Interviewer: A tryptophan in a loop of TreP, a protein from unclassified Twortvirinae, lies against both chains of our antibody Fv.

The target is MKSKEFEERIKELGYEYNCDTQEIEDGIIVEYARTKEGQTLLCVTNSYEFDIDTAWGAFEGMELEKQDELFYLFYLYARTPIHERGLRINKKEVTNHEFSIDRD

The starting antibody is VH: EVQLVESGGGLVQPGGSLRLSCVASGFRFGYSNMNWVRQAPGKGLEWLSYISGWNGRIYYADSVKGRFTISRDNAKNSMYLQMNSLRAEDTAVYYCVRYLRGDSGGESKGALYSWGQGTLVTVSS VL: DIVMTQSPLSLPVTPGEPASISCRSSQSVYRFGLNFLDWYLQKPGQSPQLLIYLASNRASGVPDRFSGSGSGTDFTLKISRVEAEDVGVYYCMQSSRGFTFGQGTRLEIK

The two are predicted to dock like this:
Amino acid sequence: MKSKEFEERIKELGYEYNCDTQEIEDGIIVEYARTKEGQTLLCVTNSYEFDIDTAWGAFEGMELEKQDELFYLFYLYARTPIHERGLRINKKEVTNHEFSIDRD
Amino acid sequence: EVQLVESGGGLVQPGGSLRLSCVASGFRFGYSNMNWVRQAPGKGLEWLSYISGWNGRIYYADSVKGRFTISRDNAKNSMYLQMNSLRAEDTAVYYCVRYLRGDSGGESKGALYSWGQGTLVTVSS
Amino acid sequence: DIVMTQSPLSLPVTPGEPASISCRSSQSVYRFGLNFLDWYLQKPGQSPQLLIYLASNRASGVPDRFSGSGSGTDFTLKISRVEAEDVGVYYCMQSSRGFTFGQGTRLEIK
């Protein structure tokens, strides 16, 4: 599953998607599912495969069936090899203190 | 209501072994990251070990690496600490701890951190 | 490992006076757009209790005389007017990568 499809499926479940860098120099990208109010439910990184972070308080507060549904979507994405997710940091813009995340 | 209840503490001789248990309730245990923290008498808090909820990744403090083993049984809502080759320096109250992240994007409604009451381990001849 | 260093380690305070505790990390605790620096109070004979999370947010039920500030590597807990019930040991803790506690600051009434 590529990042653009992952975003689309998060939105179909009724959540917001965000994608941002955590460690620009190391190429670490974080992808989030959030409530409409901006609370983080889950995030996943490209640090290693299956790097899903479930430690968010808003995730624990979800209805159990919704919690499992969202987690399953994150699992399907996170089992995708990192280099096949279609994500990268544009290093040219990073060196100018402007960066972008390119998605296939 | 979140509850964490430690058990299995007691008196043990140096070089001995002991297994601590933590039983959790009031939250979805299988997604929760769990920790062991100890406090020696009159001393500060020392983090010992961490186990991830869903993927089972494990981390240890250098002071216990190779001697202590963390594990979990999600069907029993339980976490364990197997302590081997115990030393006098391991004498402490041992706490089971659940940590949750807050977020500035909205109001947090639940307890973000939960600590058990602790169980005392005494290592003495 | 991220090393957390508190100062002072002992803090005698006259009731009604302000108090300030410093916490410094060996590496930035900034992760996921947040500063994962928390403050705990352990009162005599009790388990530690959360005071401040994410550097500056008061936990539920914590009086507004407690405040936290700082970012990255340098953090401060302030008590605007110390009360007798504030006696105990204060710990900073980072939770950005694993957990690490500071050494603790023992607050005592003079």

How should we read the comparisons?

Designer: All structures and binding effects are computed, not measured, and may be mistaken. Numbering runs sequentially along each chain. Antibody residues are marked heavy or light; the rest belong to TreP.

Interviewer: The first round changes heavy Gly105 to Tyr. The glycine grazes Glu37, Gly38 and Gln39. What happens?

Designer: It is predicted to be tolerated, without gain, so the starting design remains our baseline. The ring rests against Gly38, apparently adding little.

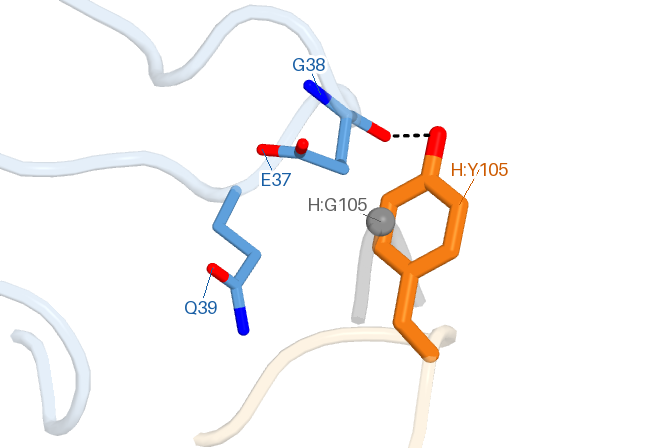
Heavy Gly105 to Tyr near Glu37, Gly38 and Gln39, with the old residue gray, the new orange and the target blue. These views use one predicted model apiece and draw its polar contacts as dashes; the description keeps to bonds found in a majority of the models.

Interviewer: And heavy Arg101 to Lys? This CDR-H3 arginine forms a salt bridge with Asp53, lies against Ala55 and Trp56, and bonds backbone to backbone with Ala55 and Gly57.

Designer: Predicted binding is weaker. No reliable pose emerges, but charge alone seems insufficient; arginine's broad, flat tip may matter.

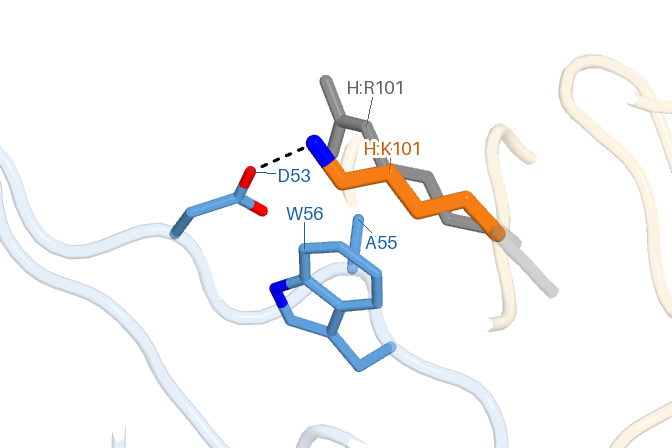
Heavy Arg101 to Lys beside Asp53, Ala55 and Trp56.

Interviewer: Next come heavy Arg28 to Tyr, heavy Asp103 to Lys and light Arg97 to His. The first touches Leu64, Gln67 and Asp68, the second Thr40 and Trp56, the third Glu23.

Designer: The modelled interaction gets far weaker, and the pose is uncertain. Losing salt bridges to Asp68 and Glu23 could contribute, though no single change can be blamed.

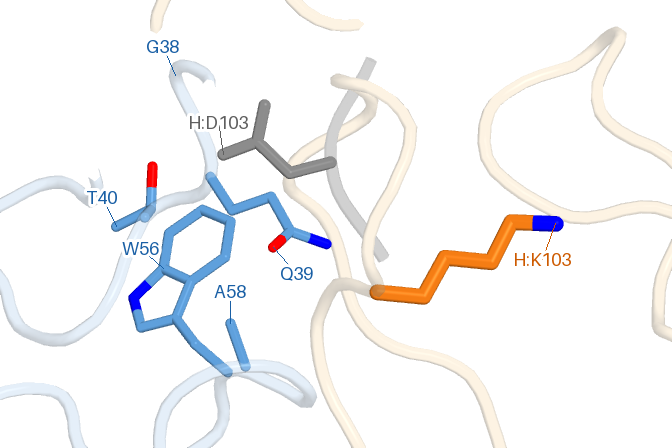
Heavy Asp103 to Lys, overlaid on the earlier pose near Thr40 and Trp56.

Interviewer: What about light Arg31 to Ser, where the arginine leans on Gln22?

Designer: That is predicted to diminish binding. Serine may be too short to reach, but there is no dependable structure to check.

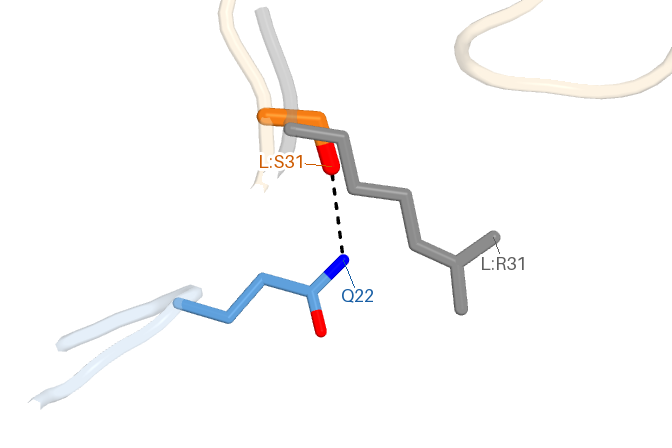
Light Arg31 to Ser beside Gln22.

Interviewer: Heavy Trp54 to Lys? The tryptophan sits among Phe50, Ile52, Phe71 and Tyr75, hydrogen-bonding to Ile52's backbone.

Designer: Predicted binding is much weaker. The placement is unresolved, but a charged, flexible chain probably suits this greasy patch poorly.

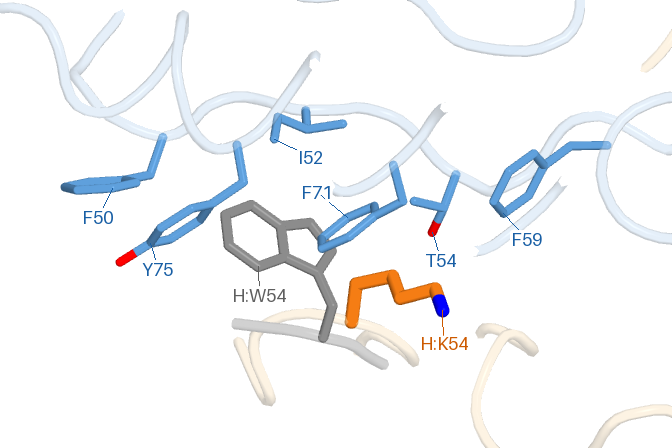
Heavy Trp54 to Lys, overlaid on the earlier pose among Phe50, Ile52, Phe71 and Tyr75.

Interviewer: Heavy Leu100 to Ser replaces a side chain resting on Gly57 and Glu60. How does it fare?

Designer: It is predicted to boost binding and becomes the baseline. Serine only brushes Ala55, Trp56, Gly57 and Glu60, so extra packing isn't the explanation. Perhaps a small polar group is easier to accommodate beside the glutamate.

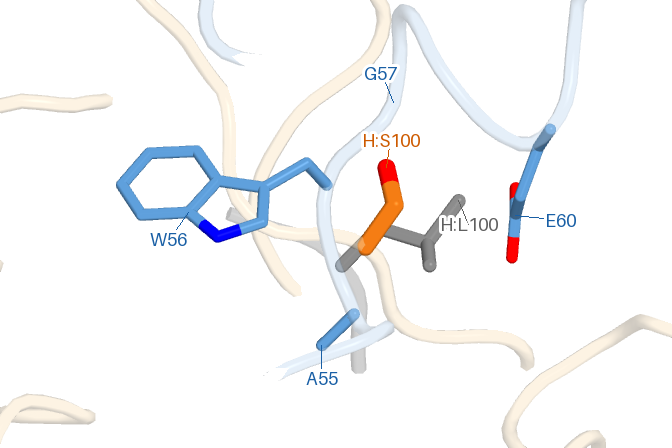
Heavy Leu100 to Ser near Ala55, Trp56, Gly57 and Glu60.

Interviewer: Now the heavy chain takes Asn55 to Asp, Arg57 to His, Gly105 to Ala and Ser108 to Thr. The asparagine bonds to Ile52's backbone, the arginine skims Phe50, and the other two graze Gln39.

Designer: Together they are predicted to be damaging. Histidine bonds to Phe50's backbone and alanine meets Gln39, but hydrogen bonds to Ile52, Gly57 and Thr40 are lost, which may outweigh those gains.

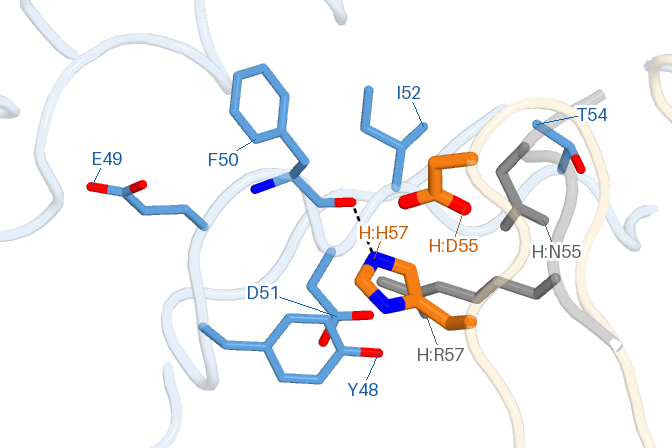
Heavy Arg57 to His and heavy Asn55 to Asp near Tyr48, Phe50 and Ile52.

Interviewer: What of heavy Trp54 to Phe? In this baseline, the tryptophan contacts the target's Thr54, Phe59, Gln67 and Phe71.

Designer: The modelled interaction gets weaker. Phenylalanine settles against Phe50, Ile52, Phe71 and Tyr75, possibly filling the space less well in this design.

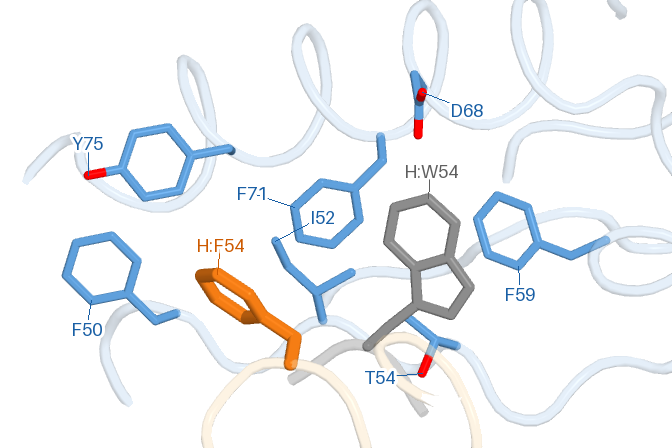
Heavy Trp54 to Phe among Phe50, Phe59, Phe71 and Tyr75.

Interviewer: Consider heavy Ser32 to Pro, heavy Gly102 to Leu, heavy Gly105 to Arg and light Tyr30 to Asp. The heavy residues respectively skim Glu60, Trp56 and the loop around Gly38; the tyrosine has no consistent partner.

Designer: Predicted binding is far weaker, despite new bonds to Glu60 and Arg34 from other residues. The introduced arginine crowds the target's Arg34, so repulsion is plausible, although proline could also strain its loop.

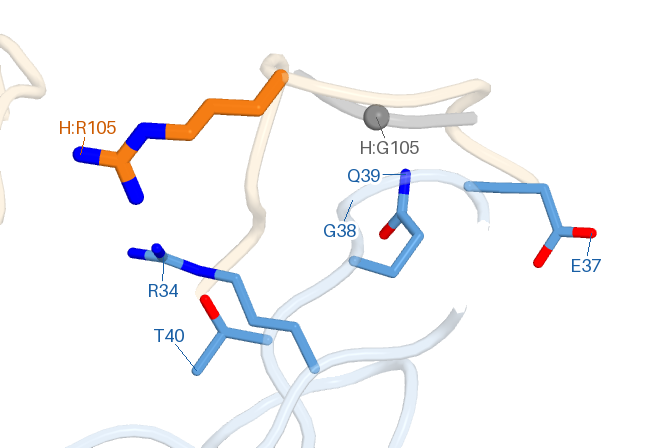
Heavy Gly105 to Arg near Arg34, Glu37 and Gln39.

Interviewer: Suppose heavy Trp54 to Phe and heavy Gly105 to Tyr join light Phe32 to Tyr. The heavy residues start as before; the light one contacts the target's Gln22, Val30, Tyr32, Cys43, Asp53 and Trp56.

Designer: The combination is predicted to diminish binding. Light Tyr32 keeps only Gln22 and Trp56, and heavy Phe54 meets only Phe71 and Tyr75. Thinner packing and lost bonds to Gln67 and Thr40 may outweigh heavy Tyr105's new hold around Glu37.

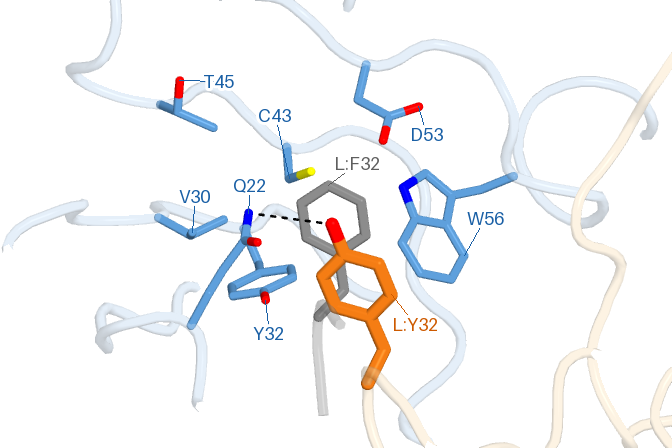
Light Phe32 to Tyr near Gln22, Val30, Asp53 and Trp56.

Interviewer: How about Arg28 to Tyr, Ser32 to Ala and Gly105 to Arg, all heavy? The original arginine touches Leu64 and bonds to Gln67, while serine grazes Glu60 and glycine the Gly38 loop.

Designer: Predicted binding comes out weaker. Tyrosine keeps Leu64 and the new arginine meets Gly38, but the Gln67 bond disappears, as does heavy Arg101's backbone bond to Gly57. Either loss could matter.

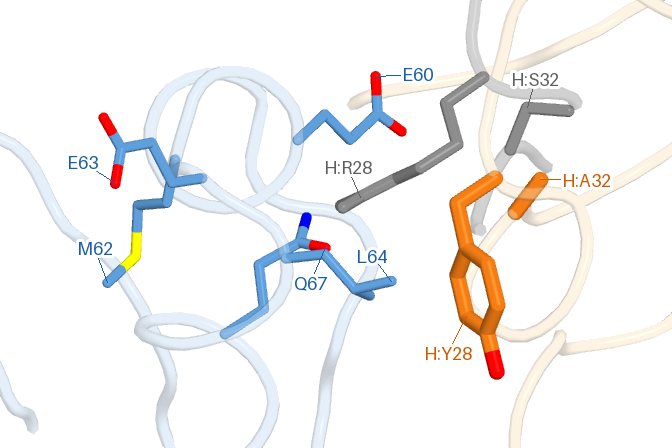
Heavy Arg28 to Tyr and heavy Ser32 to Ala near Glu60, Leu64 and Gln67.

Interviewer: And heavy Arg28 to Lys alone, starting from those same Leu64 and Gln67 contacts?

Designer: That is predicted to be damaging. Lysine hardly reaches Leu64 and misses Gln67, while heavy Asp103 lets go of Thr40. Arginine's reach and bonding geometry seem to count.

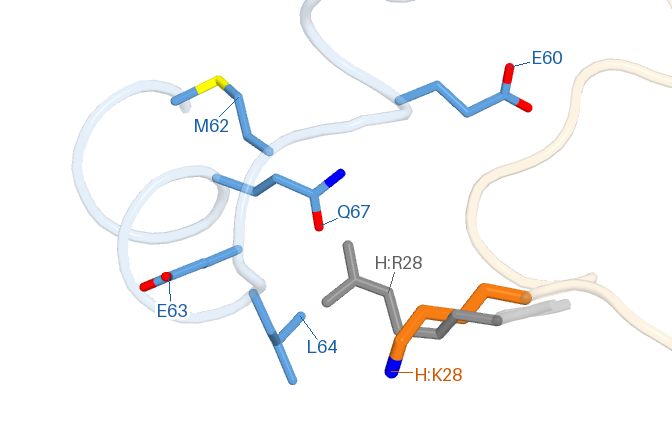
Heavy Arg28 to Lys beside Leu64 and Gln67.

Interviewer: Another round combines Asn33 to Leu, Trp54 to Phe and Gly105 to Tyr on the heavy chain. The asparagine touches Ala55 and bonds to Glu60; the tryptophan lies by Phe59 and Phe71, the glycine by Gly38.

Designer: The modelled interaction gets stronger, and all three enter the baseline. Leucine rests on Ala55, phenylalanine on Phe50, Ile52, Phe71 and Tyr75, and tyrosine on Gln39. Heavy Asn55 gains a bond to Asp51, though the Thr40 bonds go. Neither aromatic change helps alone, so leucine's nonpolar fit may matter, by itself or in combination.

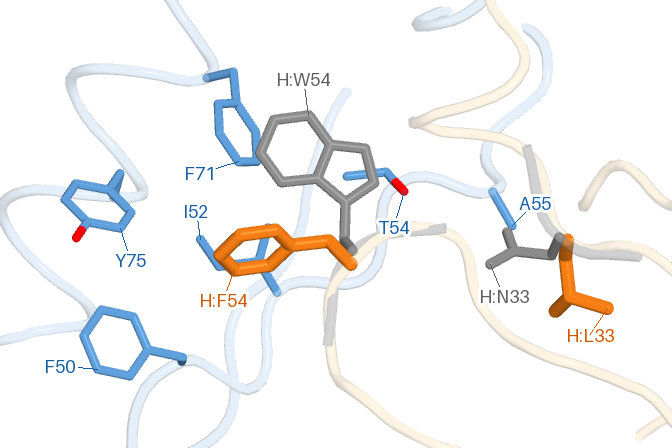
Heavy Trp54 to Phe and heavy Asn33 to Leu near Phe50, Ala55 and Phe71.

Interviewer: Take heavy Arg101 to Leu, heavy Tyr113 to Thr and light Leu34 to Ile. The arginine holds Asp53 and Ala55 through Gly57, the tyrosine bonds to Glu60, and the leucine touches Trp56.

Designer: They are predicted to diminish binding sharply. Without a trustworthy pose, losing the Asp53 salt bridge is only a suspected cause.

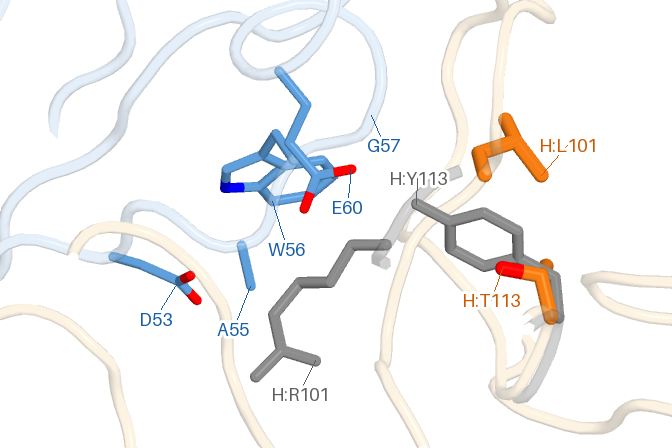
Heavy Arg101 to Leu and heavy Tyr113 to Thr, overlaid on the earlier pose near Asp53, Trp56 and Glu60.

Interviewer: Light Phe32 to Met? The ring lies against the target's Gln22, Val30, Tyr32, Cys43 and Trp56.

Designer: Predicted binding is weaker, even though heavy Asp103 regains Thr40. Methionine retains just Gln22 and Trp56, suggesting that a ring covers this surface better.

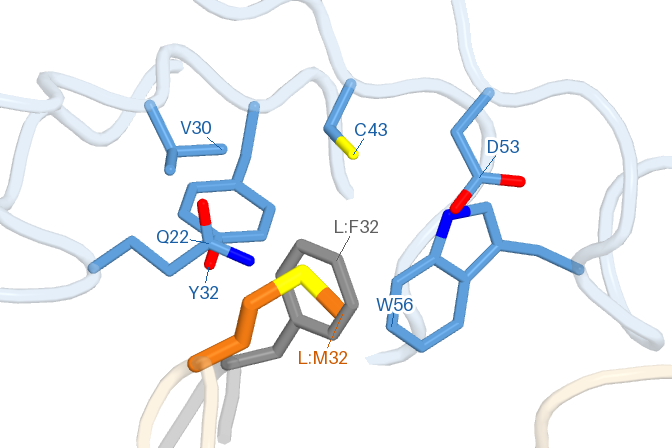
Light Phe32 to Met among Gln22, Val30, Cys43 and Trp56.

Interviewer: What about heavy Arg98 to Lys, heavy Ser108 to Ile, light Ser28 to Val and light Phe32 to Tyr? The arginine pairs with Glu60, neither serine has a lasting contact, and the phenylalanine sits as just described.

Designer: This set is predicted to be advantageous and is kept. Lysine preserves the salt bridge, isoleucine covers Gly57 and Glu60, and valine reaches Ile24. Tyrosine here keeps most of the ring's packing and bonds to Asp53, while heavy Asn55 loses Asp51. Added nonpolar contact probably helps, but the credit cannot be divided.

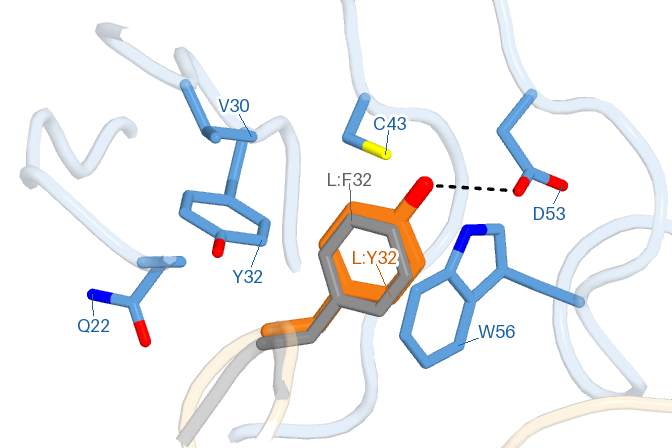
Light Phe32 to Tyr beside Val30, Cys43, Asp53 and Trp56.

Interviewer: Which design comes out best?

Designer: That one, with a confidently modelled interface and far stronger predicted binding than the start. It carries heavy Leu33, Phe54, Lys98, Ser100, Tyr105 and Ile108, plus light Val28 and Tyr32.

Its sequence is VH: EVQLVESGGGLVQPGGSLRLSCVASGFRFGYSLMNWVRQAPGKGLEWLSYISGFNGRIYYADSVKGRFTISRDNAKNSMYLQMNSLRAEDTAVYYCVKYSRGDSYGEIKGALYSWGQGTLVTVSS VL: DIVMTQSPLSLPVTPGEPASISCRSSQVVYRYGLNFLDWYLQKPGQSPQLLIYLASNRASGVPDRFSGSGSGTDFTLKISRVEAEDVGVYYCMQSSRGFTFGQGTRLEIK

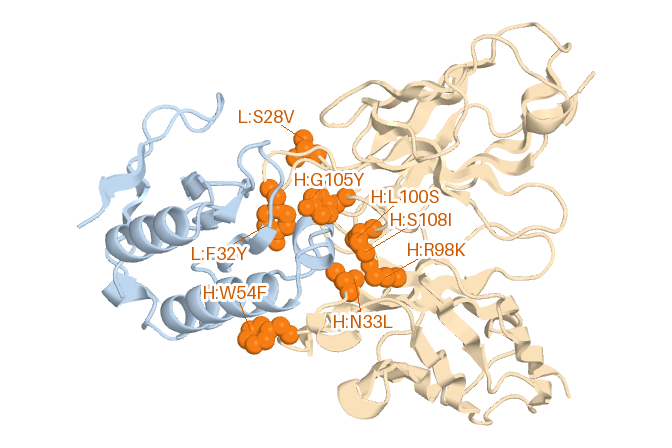
The whole final complex, with TreP pale blue, the antibody pale orange and changed side chains as orange spheres.

Interviewer: So what does this target want from a binder?

Designer: The predictions favor aromatic rings on two patches: heavy position 54 against Phe71 and its neighbors, which the unchanged heavy Tyr31 also touches, and light position 32 against Val30, Cys43 and Trp56. Which ring does best depends on the accompanying changes.

They also favor arginine at heavy 101, facing Asp53, and at heavy 28, facing Gln67 and Asp68. Lysine replaces neither, although it keeps the Glu60 salt bridge from heavy 98. Serine is preferred to leucine at heavy 100, and nonpolar side chains at heavy 33, heavy 108 and light 28 are supported only in combinations.

They argue against lysine in the aromatic patch, a flexible chain replacing the light ring and, more tentatively, positive charge at heavy 105, near the target's Arg34.